# Tuning a minibinder against adenine phosphoribosyltransferase

The site on adenine phosphoribosyltransferase from Thermosynechococcus vestitus poses a mixed chemical problem. It presents a strand edge with backbone groups to satisfy, hydrophobic patches to cover, and loops carrying both positive and negative charges. The 83-residue minibinder meets it with three helices and a short terminal strand.

Target sequence: MDLKSLIRDVPDFPKPGILFRDLTTLLQNQAGLRYVIDQLVEKHANAGIDYVAGIESRGFIFGAPLAYRLGAGFIPLRKPGKLCAPVYAVEYELEYGRDRLEMHQDAIEPGRRVLIVDDLIATGGTAAAAAGLIQKAQAELYGFAFIVELTDLAGRQKLPDVPITTLVTY

Starting binder: SDDDDDEREDEALRTLDQLMNGDISPSALSDDELSELYDDARRYAAELEEEEEEDGDDGSAAARKRRAFEKALLYLNEGLIAV

Structure prediction before any mutation:
């Protein structure tokens, strides 16, 4: 299946020089959505994944169905103030300021195997912070899965040396 | 004043970083906000390039900001991922 054909490109919107790549057309396509989840399952079925950790909020869209198919639990990684019990937190630097990602302290037993999922990797900062949360929980980071990678932004360079799956590259 | 423009410059870069990291969705911005952000990024990158030429310092704070805006422009040109 050609996943790029299901992603709607909207060039020069709202103005010349900006390109939108709309994933909603992929999501609403029954065969496309099935293919995406099936591909991620195929690549991870024998990896012994105990939990899928999805990065807020677009990682939830793909991570929860994937966890269901793998027989794994699903763990949301969220922005500050969204989780309702004690959290681990990792701050990460932006060019101007810092941001923070959180996970419940009781989400994962130590030594469990975790796959981190998001829709996109561009600069990799949030994904690197997510890896830090898994480390704080004393869990094993198996790897990452993304639907889309923007390779010119070199986000992989920020990530630990673990398996990284991407389905579409631009 | 210059201070107000510096605050706008810093806020623009913060928003662009958040977009690139996936911290906020492009749909959280209106068309006008995104257009203005794109125009600001282009303007600030050009202004910072002039500042670097006067200073001759490729490791300066201005050079780092310029490269950050240029990275953000590359992101905007290569495709905002929207859900």
């Amino acid at each position: 299946m050609d996943l790029k054909s299901l992603i709607r490109d909207v060039p020069d919107f709202p103005k010349p020089g900006i390109l939108f790549r709309d994933l909603t057309t992929l999501l609403q396509n029954q065969a496309g959505l099935r293919y995406v989840i099936d591909q991620l399952v195929e690549k991870h079925a024998n990896a012994g994944i105990d939990y899928v950790a999805g990065i807020e909020s677009r990682g939830f869209i793909f991570g929860a169905p994937l966890a269901y198919r793998l027989g794994a639990g699903f763990i949301p990684l969220r922005k500050p103030g969204k989780l309702c019990a004690p959290v681990y937190a990792v701050e990460y630097e932006l060019e101007y300021g810092r941001d923070r990602l959180e996970m419940h302290q009781d989400a994962i037993e130590p030594g469990r195997r975790v796959l981190i999922v998001d829709d996109l990797i561009a600069t990799g900062g949030t994904a690197a912070a997510a890896a830090g949360l898994i480390q704080k929980a004393q869990a094993e980071l198996y790897g990452f899965a993304f639907i889309v990678e923007l390779t010119d932004l070199a986000g992989r360079q920020k990530l630990p040396d673990v398996p990284i799956t991407t389905l579409v590259t631009y | 004043s210059d201070d107000d423009d510096d605050e706008r410059e810093d806020e623009a870069l913060r928003t662009l970083d958040q977009l690139m990291n996936g911290d906020i969705s492009p749909s959280a911005l209106s068309d006008d906000e995104l257009s203005e952000l794109y125009d600001d990024a282009r303007r600030y990158a050009a202004e910072l390039e002039e500042e670097e030429e006067e200073d001759g310092d490729d490791g300066s704070a201005a050079a780092r900001k310029r490269r950050a805006f240029e990275k953000a422009l590359l992101y905007l040109n290569e495709g905002l991922i929207a859900v």

All structures and changes in binding described here are predicted by computation, not measured. Each design is built on, and compared with, the best one so far, called the working design. Target residues are always identified as such; all others belong to the binder.

## Isoleucine in place of Leu34, alanine in place of Leu80

Leu34, in helix 2, rests on target Pro14, Ile18 and Phe20. Leu80, in the strand, touches target Phe20 and pairs its backbone with target Leu19 and Arg21. When these mutations are modeled, the complex is stabilized, and this becomes the working design.

Ile34 gives up target Ile18, while Ala80 keeps the same partners. Elsewhere, Met20 and Lys71 reach target Glu95. These contacts do not clearly explain the gain.

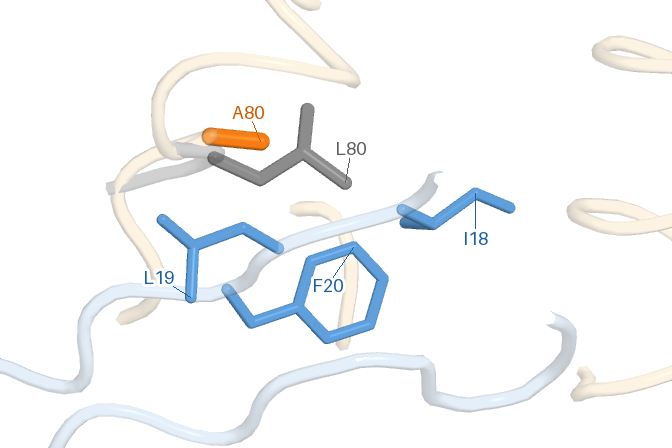
Alanine in place of Leu80 near target Ile18, Leu19 and Phe20, with the old side chain gray, the new one orange and target residues blue. Here and below, any dashes link polar atoms that lie close in one sampled model; the discussion ignores those that don't recur across predictions.

## Glutamine in place of Asp10, glycine in place of Leu13

In helix 1, Asp10 grazes target Tyr96 and Leu13 lies against it. Basically, the pair leaves predicted binding where it is, and the working design stays.

Gly13 nearly lets go of the ring, but Gln10 and Glu9 take it up, so loss and gain may cancel.

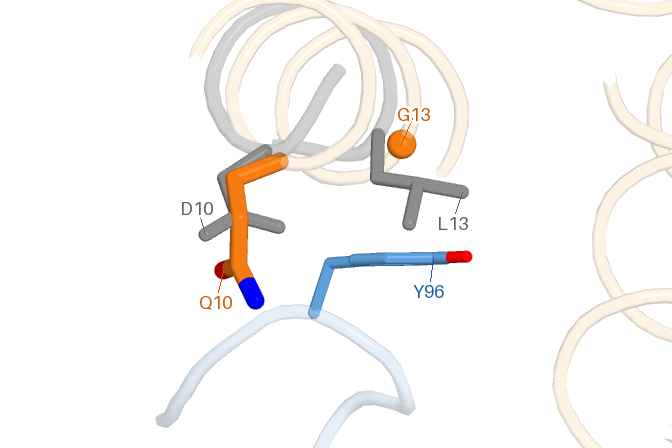
Glutamine in place of Asp10 and glycine in place of Leu13, beside target Tyr96.

## Phenylalanine in place of Asp31, leucine in place of Val83

Asp31, in helix 2, touches target Phe13 and Pro14; the terminal Val83 touches target Leu23 and Arg58. The short version: no predicted change in binding, so neither mutation is kept.

Phe31 has the same neighbors, and Leu83 also reaches target Thr24, Leu27, Ile61 and Asp119. A wider footprint does not guarantee a better prediction.

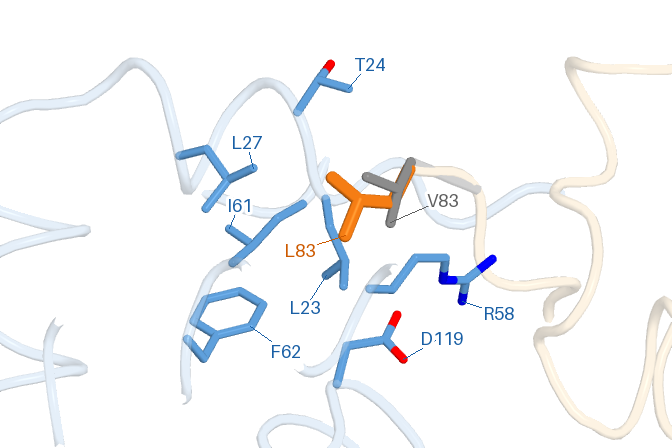
Leucine in place of Val83, among target Leu23, Thr24, Leu27, Arg58 and Ile61.

## Alanine in place of Asn21, glutamate in place of Ala28, phenylalanine in place of Asp31, leucine in place of Ala80

Asn21, in helix 1, hydrogen-bonds to target Thr123 and Thr126, while Ala28, in a loop, has no steady partner. Asp31 touches target Phe13 and Pro14, and Ala80 sits on target Phe20. Following these mutations, the complex shows improved predicted binding, and all are carried forward.

Ala21 bonds to both threonines through its backbone, perhaps because a small side chain lets the helix approach closely. Glu28 forms a salt bridge with target Lys79, as Asp23 loses its own. Phe31 adds target Phe20, a plausible aromatic match, and Leu80 keeps the strand contacts. The credit cannot be divided.

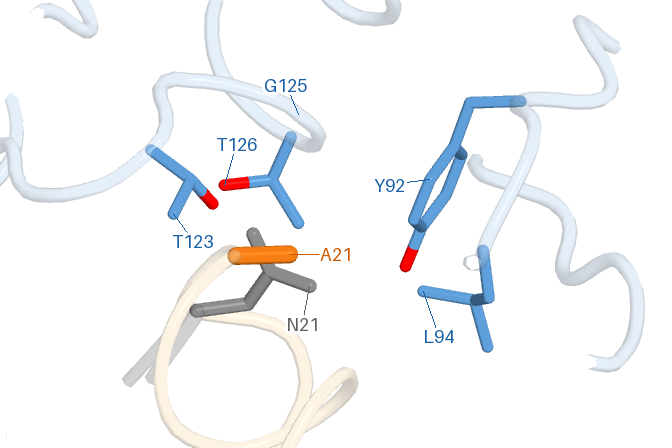
Alanine in place of Asn21, near target Leu94, Thr123, Gly125 and Thr126.

## Phenylalanine in place of Ala68, lysine in place of Glu78

In helix 3, Ala68 only brushes target Glu95. Glu78 bonds through its backbone to target Arg21 but puts a negative charge beside target Asp152. If the binder is given both mutations, it is predicted to bind better, and this becomes the working design.

Phe68 settles against target Tyr96, and Lys78 turns a like-charge encounter into a salt bridge with target Asp152. Either or both could be responsible.

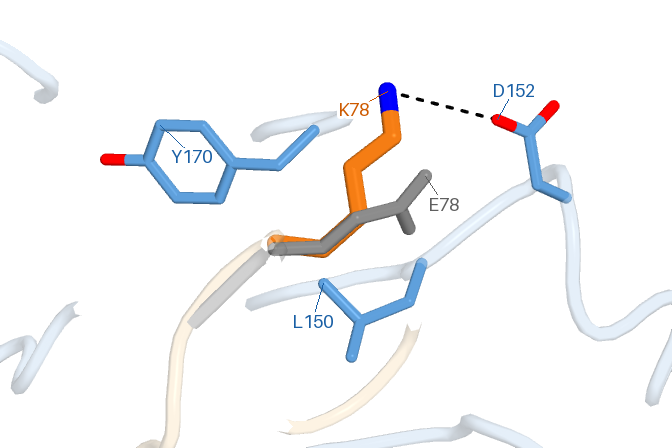
Lysine in place of Glu78, near target Leu150, Asp152 and Tyr170.

## Glutamate in place of Gln18, tyrosine in place of Lys71, valine in place of Tyr75 and of Leu80

Gln18, in helix 1, skims target Leu94, Arg98 and Asp99. In helix 3, Lys71 pairs with target Glu95 and touches target Leu153, while Tyr75 covers target Ala122 and Leu150. Leu80 lies on target Phe20. When this set is modeled, the complex is strongly destabilized, so it is dropped.

Val80 keeps its contacts, but Glu18 brings negative charge near target Asp99, Tyr71 loses the salt bridge, and Val75 leaves the tyrosine's patch. Poorer charge matching and lost packing probably add up.

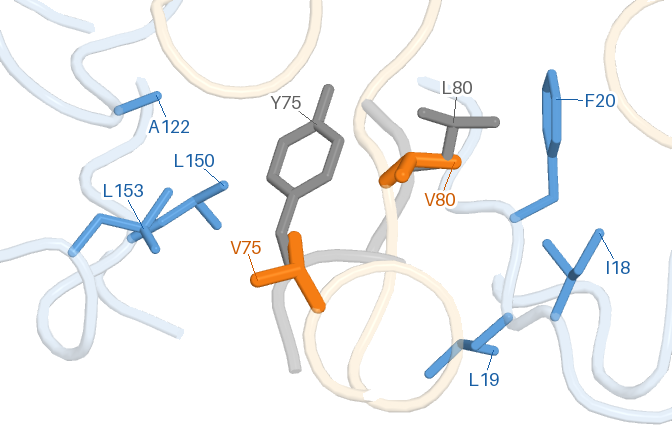
Valine in place of Leu80 and of Tyr75, with target Phe20, Ala122, Leu150 and Leu153.

## Serine in place of Ala21, asparagine in place of Lys78

Ala21 touches target Leu94 and bonds to target Thr123 and Thr126; Lys78 pairs with target Asp152. Basically, these mutations move predicted binding neither way, and the working design stands.

Ser21 preserves the backbone bonds and adds a hydrogen bond to target Asp99. Asn78 loses the salt bridge. The effects may offset, or the bridge may matter less than avoiding repulsion.

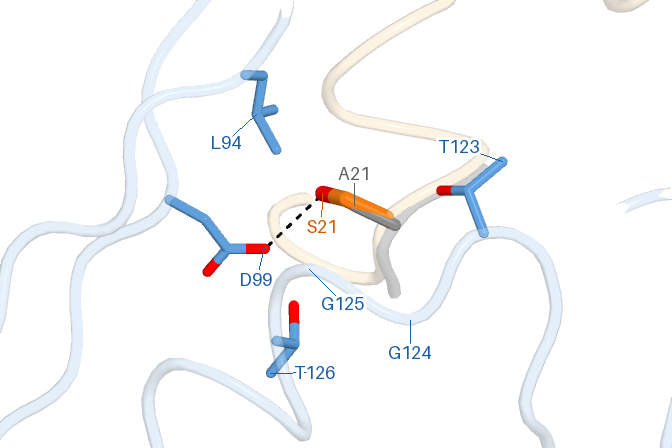
Serine in place of Ala21, near target Leu94, Asp99, Thr123 and Thr126.

## Arginine in place of Lys65, valine in place of Ile81

Lys65, in helix 3, leans on target Tyr96. Ile81, in the strand, fits among target Arg21, Leu23, Leu120 and Val148, and its backbone bonds to target Arg58. The short version: binding is expected to stay the same, and the pair is set aside.

Arg65 still meets the tyrosine. Val81 loses target Val148 and the Arg58 bond but keeps both leucines, which may be enough.

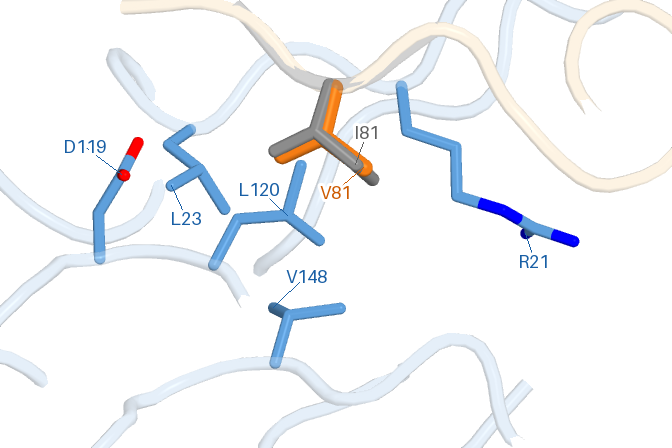
Valine in place of Ile81, among target Arg21, Leu23, Leu120 and Val148.

## Threonine in place of Ser35, alanine in place of Leu80

Ser35, in helix 2, touches target Lys15, and Leu80 covers target Phe20. Following these mutations, the modeled complex shows impaired binding, so neither is kept.

Both positions keep their partners, though Ile81 loses its bond to target Arg58. Ala80 earlier accompanied a predicted gain, so its effect may depend on its surroundings, or the branched threonine may suit the helix poorly.

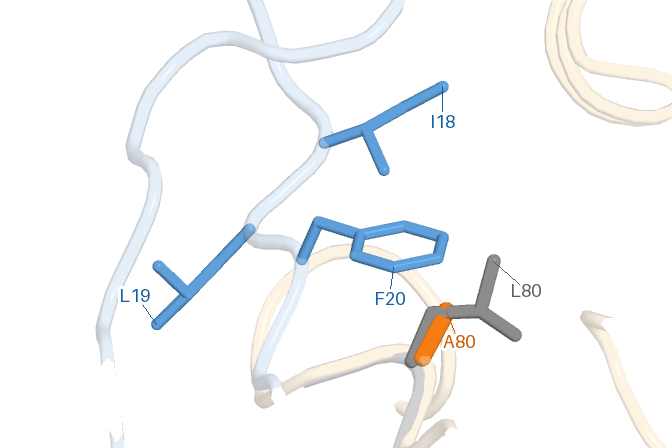
Alanine in place of Leu80, beside target Ile18, Leu19 and Phe20.

## Arginine in place of Met20, histidine in place of Tyr38

Met20, in helix 1, touches target Thr123 and bonds to it through the backbone. Tyr38, in helix 2, spans target Lys15, Gly17 and Ile18. If the binder is given this pair, it is predicted to bind worse, so the working design stays.

Arg20 retains only part of the hydrogen bonding, and the smaller His38 misses target Gly17. Lys71 also loses target Glu95 and Leu153, suggesting that the disturbance spreads to helix 3.

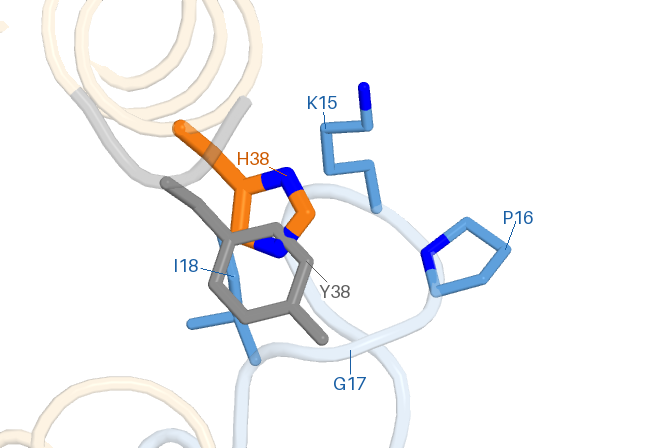
Histidine in place of Tyr38, along target Lys15, Pro16, Gly17 and Ile18.

## Valine in place of Asp17, leucine in place of Met20, methionine in place of Ile34, leucine in place of Lys71

Asp17, in helix 1, hydrogen-bonds to the backbone of target Glu95, Tyr96 and Gly97. Met20 meets target Thr123, Ile34 meets target Pro14, and Lys71 pairs with target Glu95. When these mutations are modeled, the complex is greatly destabilized, and they are discarded.

Leu20 and Met34 keep their predecessors' contacts. Val17 cannot accept the loop's hydrogen bonds, and Leu71 cannot form a salt bridge. Stripping polar partners from this loop is the likeliest cause.

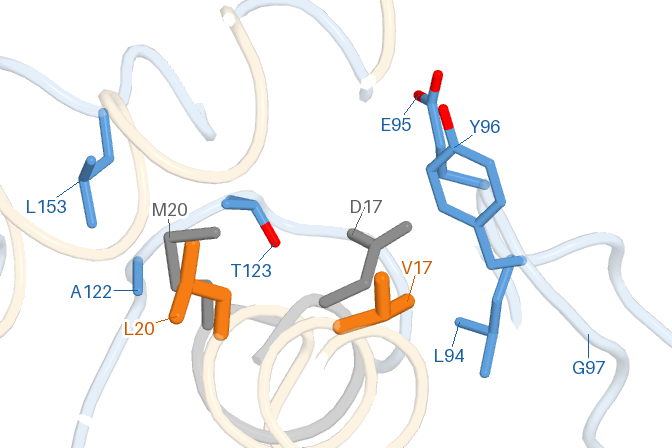
Valine in place of Asp17 and leucine in place of Met20, near target Glu95, Tyr96, Gly97 and Thr123.

## Phenylalanine in place of Arg64, asparagine in place of Lys65, phenylalanine in place of Tyr75, glutamate in place of Ala82

In helix 3, Arg64 grazes target Tyr96, Lys65 rests on it, and Tyr75 covers target Ala122 and Leu150. Ala82, in the strand, touches target Phe20 and pairs with the backbone of target Arg21 and Leu23. Basically, this set pushes predicted binding sharply downward and is not kept.

No reliable bound arrangement emerges, so new contacts cannot be read. One possibility is that Glu82 forces a negative charge against a target strand already bearing Asp22.

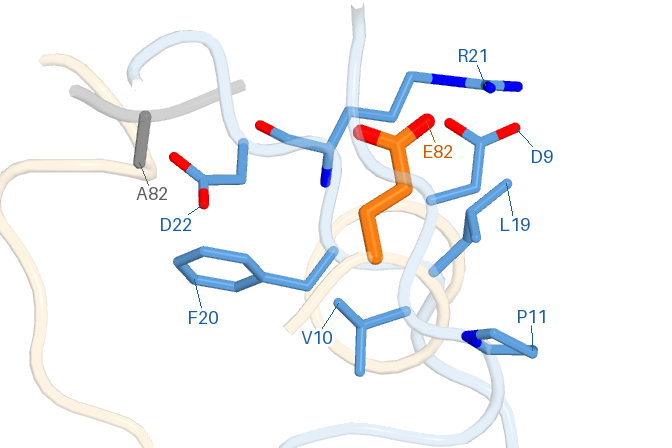
Glutamate in place of Ala82, laid onto the working design's pose near target Phe20, Arg21 and Asp22.

## Valine in place of Ile81 and of Ala82

Ile81 sits among target Arg21, Leu23, Leu120 and Val148, with Ala82 next door on target Phe20. The short version: better predicted binding, and this becomes the working design.

Val81 holds both leucines and the backbone bond to target Arg58. Val82 keeps the strand pairing and also touches target Asp22. Since Val81 earlier appeared in a neutral pair, Val82 is the likelier contributor, perhaps because β-branched residues favor strands, though it is never tested alone.

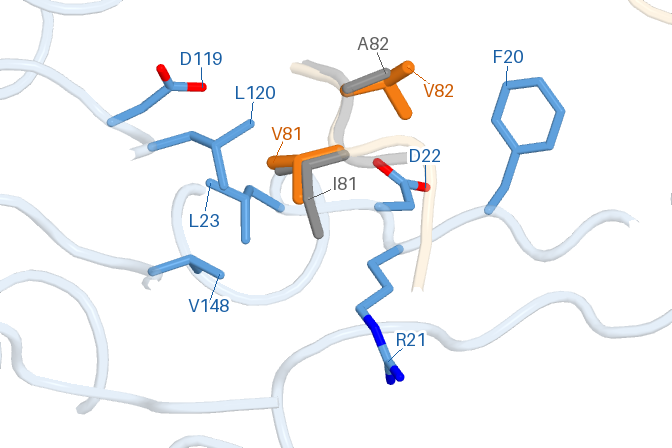
Valine in place of Ile81 and of Ala82, against target Phe20, Asp22, Leu23 and Leu120.

## Arginine in place of Gln18, alanine in place of Ser35

Gln18 skims target Leu94, Arg98 and Asp99, and Ser35 now only brushes target Pro14, Lys15 and Ile18. Following these mutations, predicted binding is unchanged, and so is the working design.

Arg18 approaches the like-charged target Lys79, while Ala35 touches target Lys15. Both positions may be too peripheral for these changes to register.

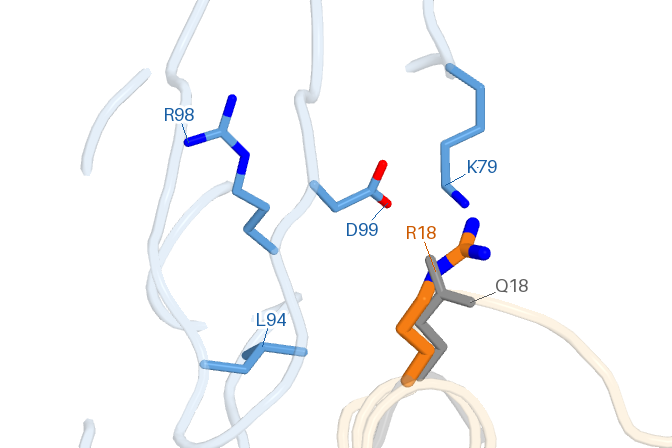
Arginine in place of Gln18, near target Lys79, Leu94, Arg98 and Asp99.

## Arginine in place of Asp10, alanine in place of Ser35

Asp10 now has no steady target partner, and Ser35 lightly touches the target loop around Lys15. If the binder is given these mutations, it is expected to bind no differently, so they are left behind.

Arg10 finds no partner either, and Ala35 again meets target Lys15. The serine hydroxyl appears dispensable.

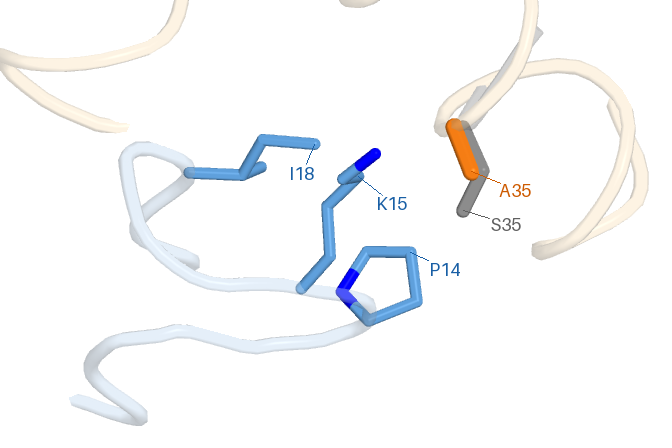
Alanine in place of Ser35, near target Pro14, Lys15 and Ile18.

## Isoleucine in place of Ala21, threonine in place of Gly22, tyrosine in place of Ser35, histidine in place of Arg64

Ala21 bonds to target Thr123 and Thr126, and Gly22, in the following loop, grazes the latter. Ser35 brushes target Lys15, while Arg64 now pairs with target Glu95. When this set is modeled, the complex is severely destabilized, and it is dropped.

Ile21 reaches target Tyr92 and Gly125 but loses its bond to target Thr123, suggesting that its bulk displaces the helix end. Thr22 makes little contact, Tyr35 lies on target Pro14 and Lys15, and His64 trades the salt bridge for a hydrogen bond.

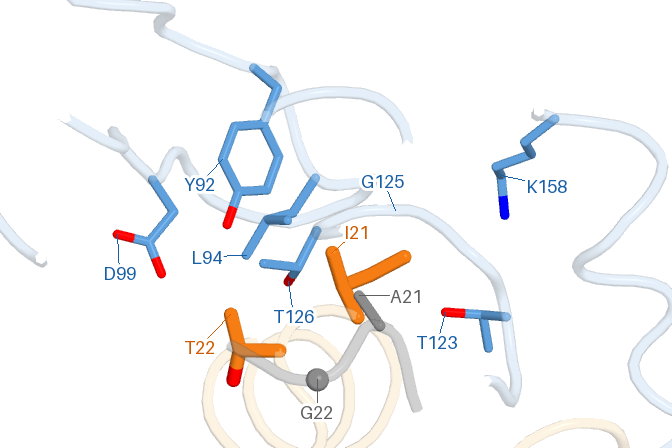
Isoleucine in place of Ala21 and threonine in place of Gly22, near target Tyr92, Leu94, Thr123 and Thr126.

## Leucine in place of Ala21, arginine in place of Tyr38, tyrosine in place of Lys78, isoleucine in place of Val81

Ala21 holds target Thr123 and Thr126, Tyr38 spans target Lys15, Gly17 and Ile18, Lys78 pairs with target Asp152, and Val81 touches target Leu23 and Leu120. Basically, these mutations push predicted binding far downward, and none is kept.

Tyr78 exchanges the salt bridge for broad contact with target Leu150, Asp152, Leu153 and Tyr170. Ile81 regains target Arg21 and Val148, and Arg38 loses target Gly17 while bonding to target Pro16. Leu21, however, loses its backbone bonds to both threonines, again suggesting that hydrophobic bulk fits poorly there.

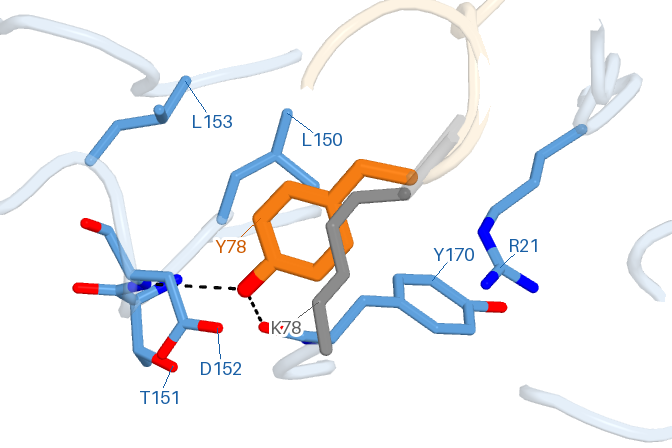
Tyrosine in place of Lys78, among target Leu150, Thr151, Asp152, Leu153 and Tyr170.

## The resulting design and what the target favors

The best design overall carries Ala21, Glu28, Phe31, Ile34, Phe68, Lys78, Val81 and Val82, with Leu80 restored. It is predicted to bind far better than the starting binder, through a confidently modeled interface.

Final binder: SDDDDDEREDEALRTLDQLMAGDISPSELSFDEISELYDDARRYAAELEEEEEEDGDDGSAAARKRRFFEKALLYLNKGLVVV

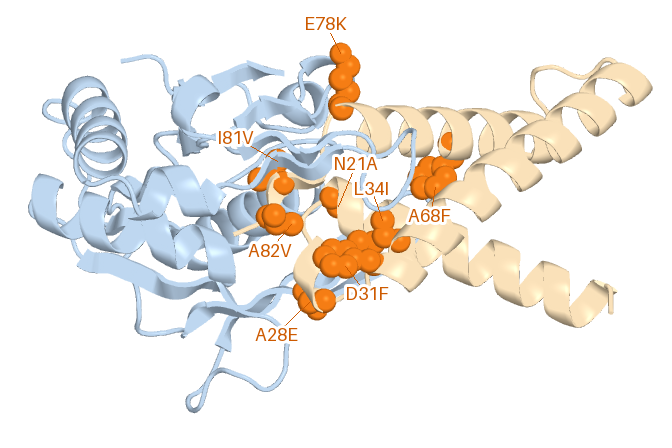
The final complex, with the target pale blue, the binder pale orange and side chains that differ from the start as orange spheres.

Because the mutations come in groups, preferences at single positions are inferences. The predictions favor a hydrophobic strand at binder positions 80 to 82, paired with target Leu19, Arg21 and Leu23, with valine or isoleucine at 81 and valine at 82. They favor aromatic side chains at 31, 38, 68 and 75, covering target Phe20, Ile18, Tyr96 and Leu150 respectively.

The favored polar anchors are Asp17 on the backbone of target Glu95 to Gly97, Arg64 and Lys71 beside target Glu95, and lysine, or perhaps a neutral amide, at 78 beside target Asp152. Position 21 does best with alanine or serine, leaving the backbone free to reach target Thr123 and Thr126.

The predictions argue against hydrophobic bulk at 21, hydrophobic replacements at 17 and 71, a small side chain at 75, and glutamate at 18, 78 or 82, each of which lies near a target aspartate.